Client: What is the starting design, and how does it sit?

Consultant: It is a nanobody against a phage head closure protein from Hyphomicrobiaceae. All structures and binding effects here are model predictions, not experimental findings.

Target: MSSVKRPPPIGAMRDRFVLEAPTRTADGSGGVYETWIAIAEVWGALIASSGSERFVNGRIEGRITHEVWIRTRADVAPSTRLRLGTRLLHIRAVLIGDQVRHRMRLLCEERDL

Starting nanobody: QVQLVESGGGSAQPGGSLRLSCAVSGSLGDRFSLGWFRQAPGKQRELVARISSRGGFINYADSVKGRFTISRDNGWNTVYLQSNSLKPEDSAVYYCNVIQVDDYDNDFSFYWGQGTQVTVSS

Co-folded model of the target and the binder:
């Protein structure tokens, strides 16, 4: 088998994530605070990473613990995160799928709530 | 900049219908999604429906599946929420929302309308 990473088959994308984005929300007393809101449900494949891998576009920080493969969509960026139940997967890099262009590869750091 | 103006809110009887519209002006670019959120008094704003510019993805909250339909015109100038089989728990202010991602730096931009009230009598 080739050692080149391949997108998982679409049937293997069985995890239902909630895509969340940070937003500033009025608190009703004249101030604002940043919260996370659900903006979509996204099917994907969650794959554990070595934890030492860093994607460098000059800007990646911290440890990558997982990758998530999803179908390409317009509203996913490194400022967003994926929730799977109680698990939070902060997106650190978005890689456009290589040969197919219909899949995105998300490099994620899992963090506690 | 993107501007959003909601309309079509009002009062309904249980089992009734309302069609909400959101007029979208300004440049959306290539990477965006549009959605409807709602907020009842004392509750957090929650997603109702969202449609992505790529991939044809549409998402609904479980509480509205089968009753609400999000749609848009071909030019993305108007987004609709057809709200059928309305229940008193659907009473809320409904907000149109646009999320854009800048192709250059991947920054998120959020735009909200001022909201339109939907009231379903108990």
């Amino acid at each position: 088998m080739s050692s080149v990473k391949r997108p998982p088959p679409i049937g293997a994308m069985r995890d239902r994530f909630v895509l969340e984005a940070p937003t500033r929300t009025a608190d009703g007393s004249g101030g604002v605070y940043e919260t996370w809101i659900a903006i979509a449900e996204v099917w994907g494949a969650l794959i554990a990473s070595s934890g030492s891998e860093r994607f460098v576009n000059g800007r990646i920080e911290g440890r990558i613990t997982h990758e998530v493969w999803i179908r390409t969509r317009a509203d996913v960026a490194p400022s967003t995160r994926l929730r799977l139940g109680t698990r939070l997967l902060h997106i650190r890099a978005v890689l456009i799928g290589d040969q197919v262009r219909h899949r995105m590869r998300l490099l994620c750091e899992e963090r506690d709530l | 900049q993107v501007q959003l103006v909601e309309s079509g809110g009002g009062s309904a009887q249980p089992g009734g219908s309302l069609r909400l519209s959101c007029a979208v002006s300004g440049s959306l670019g290539d990477r965006f999604s549009l959605g409807w959120f709602r907020q009842a008094p004392g509750k957090q704003r929650e997603l109702v429906a969202r449609i992505s510019s790529r991939g044809g993805f549409i998402n609904y909250a479980d509480s509205v599946k089968g009753r609400f339909t999000i749609s848009r015109d071909n030019g993305w100038n108007t987004v609709y929420l057809q709200s059928n089989s309305l229940k008193p728990e659907d009473s809320a202010v409904y907000y149109c929302n646009v999320i854009q991602v800048d192709d250059y730096d991947n920054d998120f931009s959020f735009y909200w309308g001022q909201g339109t009230q939907v009231t379903v009598s108990s």

Numbering runs sequentially along each chain. The nanobody's framework residues Phe37 and Leu47 rest on target Ile37 and Ile39, while CDR2's Arg50 and Asn59 hydrogen-bond to that strand's backbone. In CDR1, Ser33 hydrogen-bonds to target Asp75. CDR3 covers target Ala21, Ile39 and the loop from Asp75 to Thr80.

Client: The first trial makes two CDR3 swaps, N106L and F108L. What happens to binding?

Consultant: It is predicted to go up, making this the working design. Binder Leu106 meets target Pro78 as asparagine did, perhaps suiting that nonpolar ring better. Leu108 keeps target Ala77 but gives up phenylalanine's contacts with Ala21, Asp75 and Thr80, and binder Arg31 loses a hydrogen bond. The contacts alone don't explain the gain.

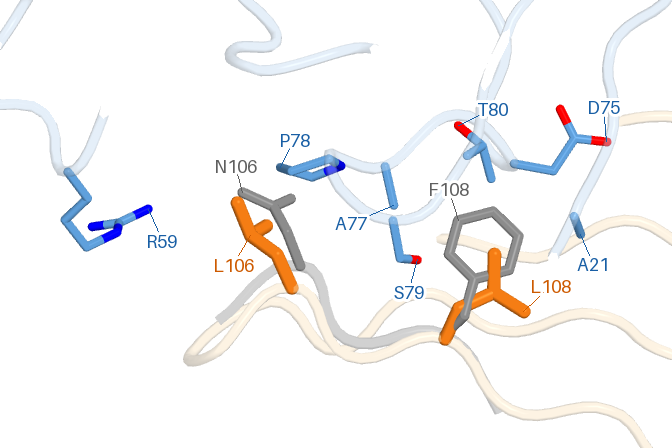
F108L and N106L near target Ala21, Ala77 and Pro78, with old side chains gray, new ones orange and target residues blue. These views use one predicted model apiece and draw its polar contacts as dashes; a bond that most other predictions lack is treated as absent in the text.

Client: Rate F57Y in CDR2 with F110H in CDR3: helps, hurts, or neutral?

Consultant: Neutral in the prediction, so neither is kept. Binder position 57 leaves target Arg71 and only grazes Thr72 and Arg73. His110 trades phenylalanine's packing on target Ala21, Thr23 and Ile37 for a hydrogen bond to the Pro22 backbone, which may compensate.

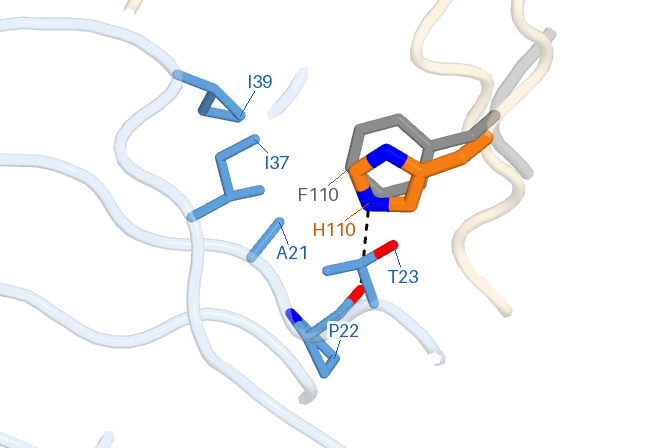
F110H beside target Ala21, Pro22, Thr23 and Ile37.

Client: Do S53L in CDR2 and I99E in CDR3 favour or disfavour binding?

Consultant: They strongly disfavour predicted binding, leaving no reliable pose, and are dropped. Binder Ser53 only brushes target Ala74, but Ile99 lies against target Ile39. A charge on that greasy surface is plausibly costly, though the leucine may contribute.

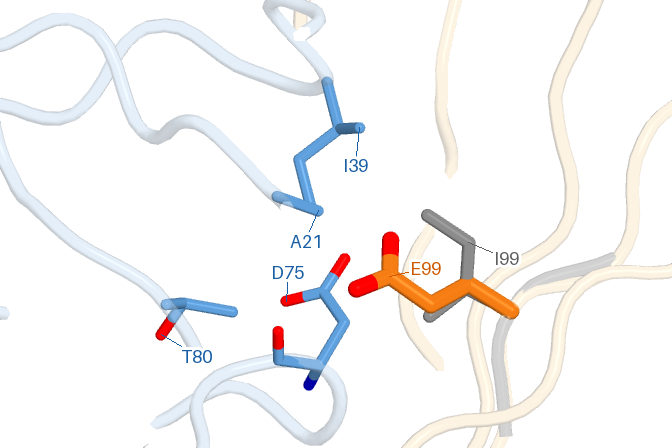
I99E, overlaid on the earlier pose, near target Ile39 and Asp75.

Client: What's the likely effect of I99Y with F110I?

Consultant: A large predicted loss, with no trustworthy placement, so the working design stands. Both swaps reshape the binder's cover over target Ala21, Ile37 and Ile39. Tyrosine may crowd the patch, while isoleucine may lack phenylalanine's reach.

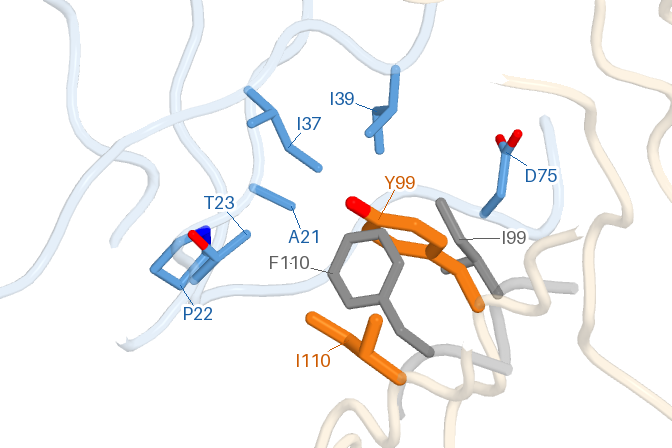
I99Y and F110I near target Ala21, Ile37 and Ile39.

Client: What happens with R31I in CDR1 and N59Y in CDR2?

Consultant: Predicted binding falls sharply, the pose becomes uncertain, and both are discarded. Binder Arg31 hardly reaches target Ala74, whereas Asn59 sits against Ala40 and hydrogen-bonds to the Glu41 backbone. Replacing that compact amide with a ring seems the likelier problem.

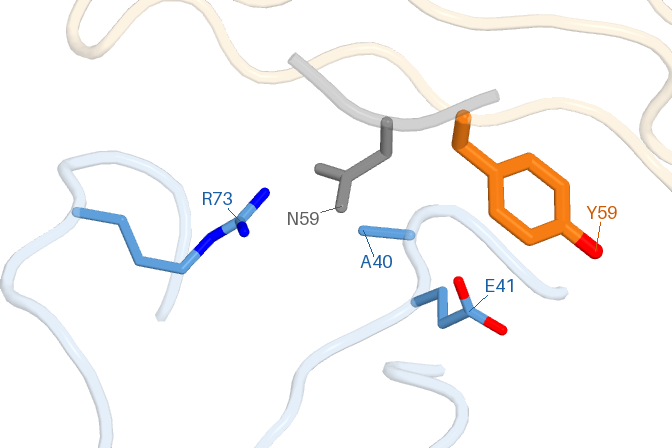
N59Y beside target Ala40, Glu41 and Arg73.

Client: How would you rate I99N with F110K?

Consultant: The pair hurts badly in the model, which finds no convincing pose, so neither stays. An amide and a charge replace the binder's hydrophobic contacts with target Ile39, Ala21 and Ile37, surfaces that probably offer little return for shedding water.

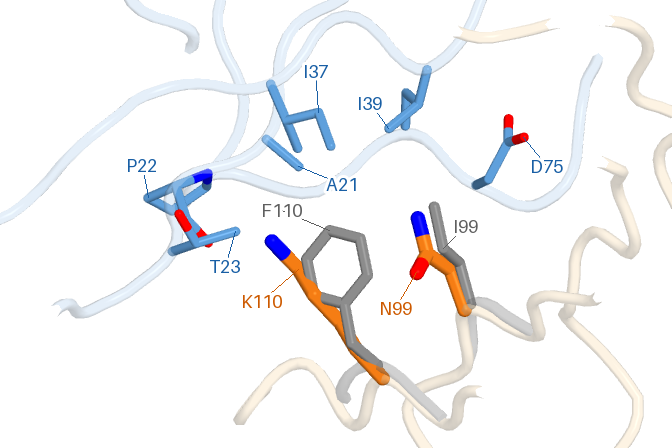
I99N and F110K, overlaid on the earlier pose, near target Ala21, Ile37 and Ile39.

Client: Is binding favoured by I99F with L106E?

Consultant: It is predicted to be disfavoured, and both are dropped. Binder Phe99 keeps target Ile39 and adds Ala21 and Asp75, while Leu108 and Arg31 also gain contacts. But Glu106 puts a charge against target Pro78. That mismatch, or strain from the larger ring, could outweigh the additions.

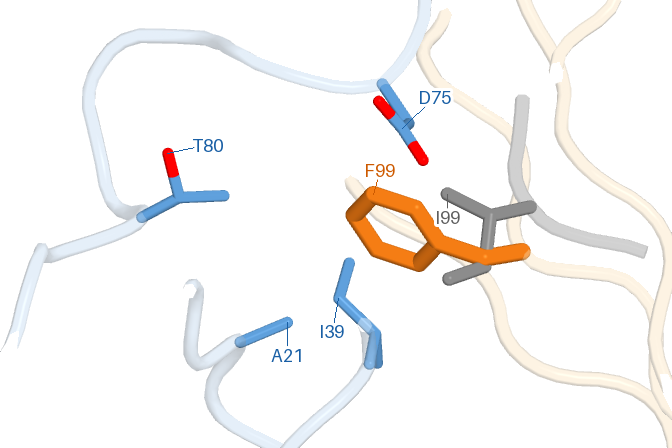
I99F among target Ala21, Ile39, Asp75 and Thr80.

Client: What should I expect from S52D in CDR2 with I99W?

Consultant: A large loss in modelled binding and no dependable pose, so nothing carries forward. Binder Ser52 hydrogen-bonds to the target's Ala74 backbone, and aspartate would normally lack its hydrogen donor. Tryptophan may also be too bulky against target Ile39.

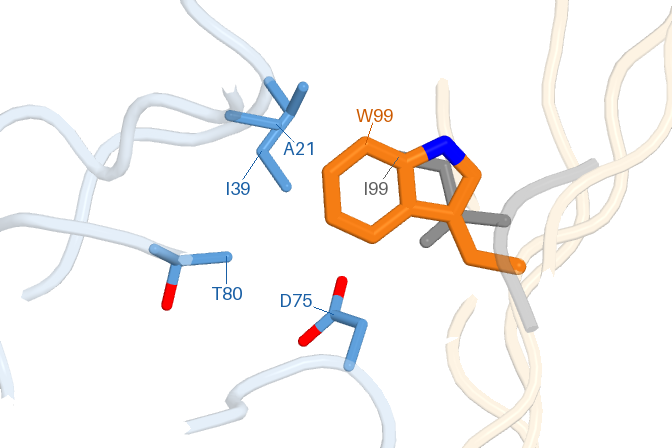
I99W near target Ala21, Ile39 and Asp75.

Client: Where does binding go with S33A in CDR1 and R54Q in CDR2?

Consultant: Far down, by prediction, with the placement unresolved, so both are set aside. Alanine removes the binder hydroxyl that bonds to target Asp75. Glutamine shortens a side chain lying along target Arg73 and Ala74. Either could loosen the hold on this loop.

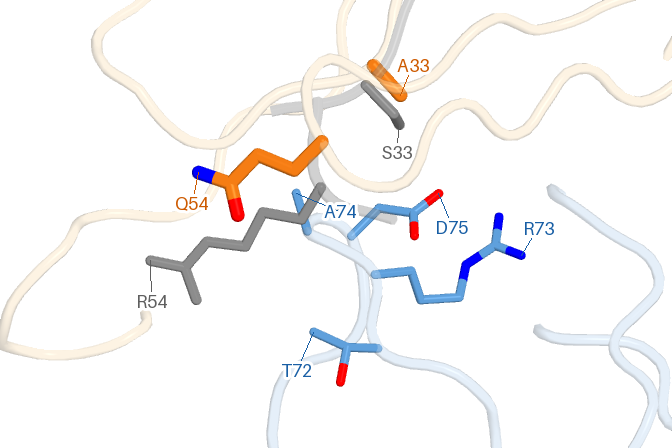
R54Q and S33A beside target Arg73, Ala74 and Asp75.

Client: Does I99V with F110Y help or hurt?

Consultant: It hurts greatly in the prediction, with no credible pose, and is not kept. Both swaps are conservative, so the size is hard to explain. Valine may fall short of target Ile39, or tyrosine's hydroxyl may fit poorly near Ala21 and Ile37.

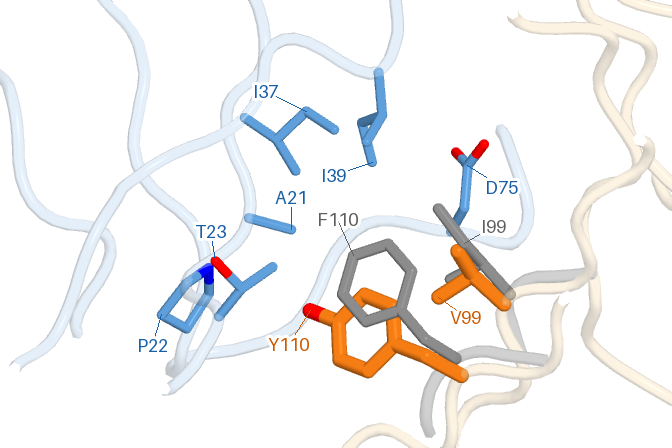
I99V and F110Y, overlaid on the earlier pose, near target Ala21, Ile37 and Ile39.

Client: Do F57D and, in CDR3, Q100E work for or against binding?

Consultant: They favour predicted binding, and both join the working design. Binder Asp57 touches target Arg71 as phenylalanine did, and Ser52 gains contact with target Arg73. Negative charge may suit these arginines, though no salt bridge appears. Binder position 100 has no lasting target contact either way, so its share is unknown.

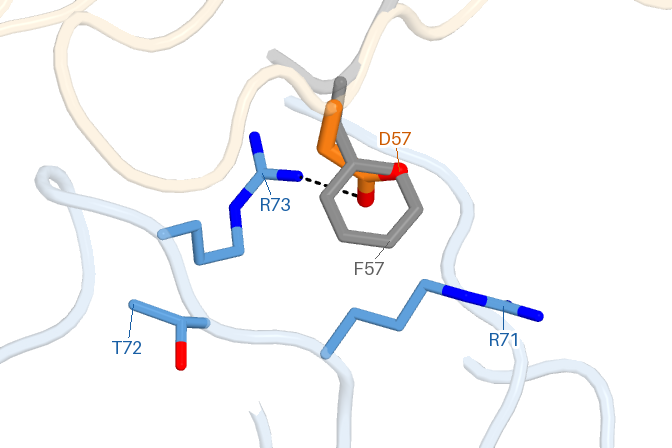
F57D beside target Arg71, Thr72 and Arg73.

Client: What's the likely effect of R54Y with F110W?

Consultant: A predicted gain, and both are carried forward. Binder Tyr54 spans target Thr72, Arg73 and Ala74, where arginine was reaching just Ala74. Trp110 keeps phenylalanine's contacts with target Ala21, Thr23, Ile37 and Ile39, and adds Pro22, including a backbone hydrogen bond. Broader rings plausibly cover these surfaces better, although binder Phe37 and Ser52 give up some packing.

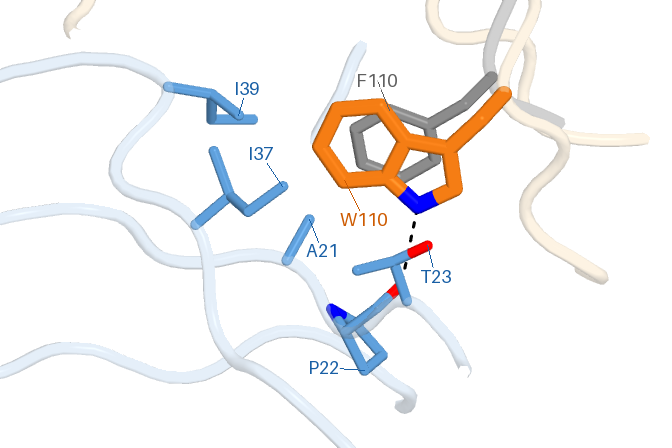
F110W against target Ala21, Pro22, Thr23, Ile37 and Ile39.

Client: What happens with V101L and W110F, both in CDR3?

Consultant: Binding is expected to go down, so the working design holds. Binder Val101 nestles against target Asp75 and Ala77, while leucine only skims that loop. Phe110 loses target Thr23 and Pro22, hydrogen bond included. Both swaps appear to loosen the fit, even though binder Trp112 picks up target Ile37.

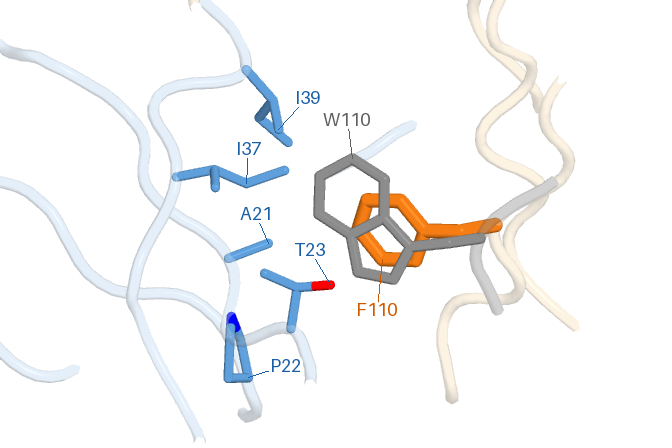
W110F near target Ala21, Pro22, Thr23 and Ile37.

Client: Rate G55D in CDR2 with V101L.

Consultant: It hurts heavily in the model, and neither is retained. Binder Gly55 just grazes target Thr72, whereas Asp55 forms a salt bridge with Arg71. However, Leu101 loses target Asp75, and binder Tyr54, Asn59 and Leu106 lose contacts with Ala74, Arg73 and Pro78, respectively. Despite some new packing elsewhere, the binder seems to sit less well on the loop.

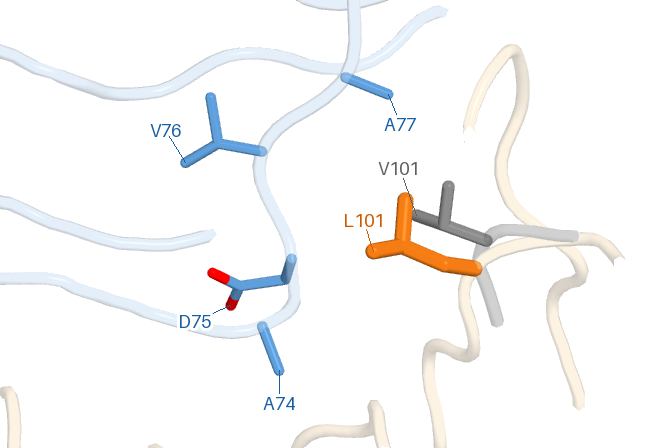
V101L beside target Asp75, Val76 and Ala77.

Client: Do Y54D and G55D favour binding?

Consultant: They disfavour it, as computed, and are dropped. Binder Asp54 touches target Arg73 and hydrogen-bonds to its backbone, but gives up tyrosine's contacts with Thr72 and Ala74. Asp55 finds no stable partner this time. Adding acid near the arginines does not seem sufficient.

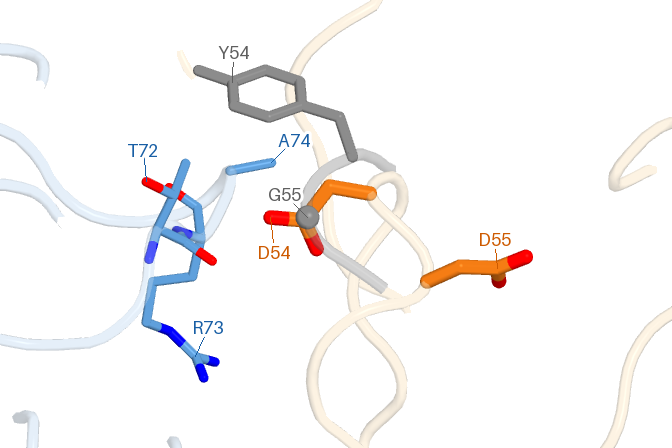
Y54D and G55D near target Thr72, Arg73 and Ala74.

Client: What is likely with Y54G and L106N?

Consultant: A large predicted loss, with no reliable pose, so both are left out. Glycine removes the binder's ring from target Thr72 through Ala74, and asparagine restores a polar group beside Pro78. That probably weakens both ends of the loop contact.

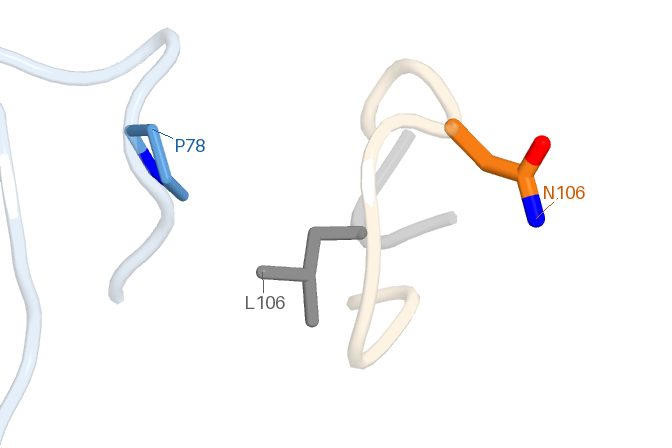
L106N, overlaid on the earlier pose, beside target Pro78.

Client: What happens to binding with Y54H and L106M?

Consultant: It is predicted to stay about level, so the working design is unchanged. Binder His54 keeps only target Ala74, while Met106 extends from Pro78 to Ala77 and Val94. Binder Arg31 also regains its hydrogen bond to the target's Val76 backbone. Gains and losses may cancel.

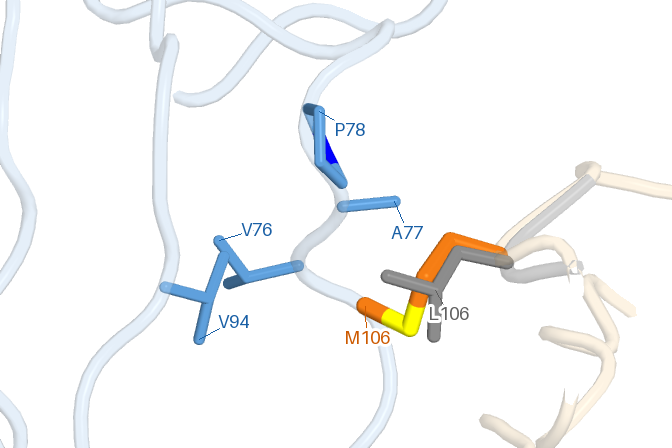
L106M among target Ala77, Pro78 and Val94.

Client: Which design comes out best overall?

Consultant: The one carrying R54Y, F57D, Q100E, N106L, F108L and F110W. Its predicted binding is far better than the start's, with moderate confidence in the interface.

Final nanobody: QVQLVESGGGSAQPGGSLRLSCAVSGSLGDRFSLGWFRQAPGKQRELVARISSYGGDINYADSVKGRFTISRDNGWNTVYLQSNSLKPEDSAVYYCNVIEVDDYDLDLSWYWGQGTQVTVSS

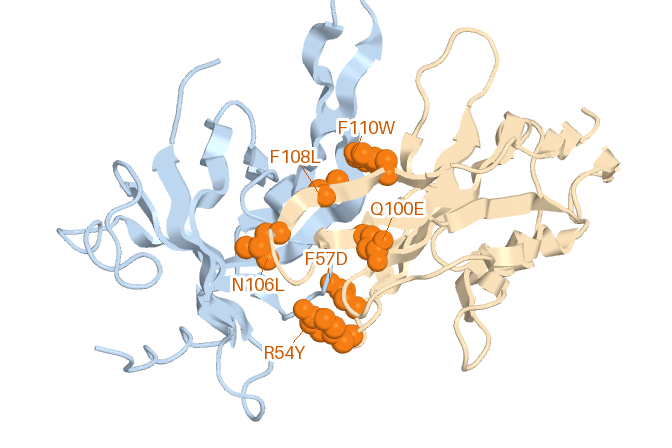
The whole final complex, target pale blue and binder pale orange, with side chains that differ from the start as orange spheres.

Client: So what does this target want from a binder?

Consultant: The predictions favor hydrophobic cover over target Ala21, Ile37 and Ile39, from binder Phe37, Leu47, Ile99 and Trp110, with the tryptophan also bonding to the Pro22 backbone. Along the target's loop, they favor a broad ring at binder 54, compact valine at 101, and nonpolar chains at 106 and 108. Aspartate at 57 appears to suit target Arg71. Binder Ser33, Arg50, Ser52 and Asn59 supply hydrogen bonds worth preserving.

Avoid replacing binder Ile99, since every variant that does so fares worse. Leucine at 101, aspartate at 55 and polar side chains at 106 also appear only in predicted losses. The swaps all come in pairs, so each single-position preference remains an inference.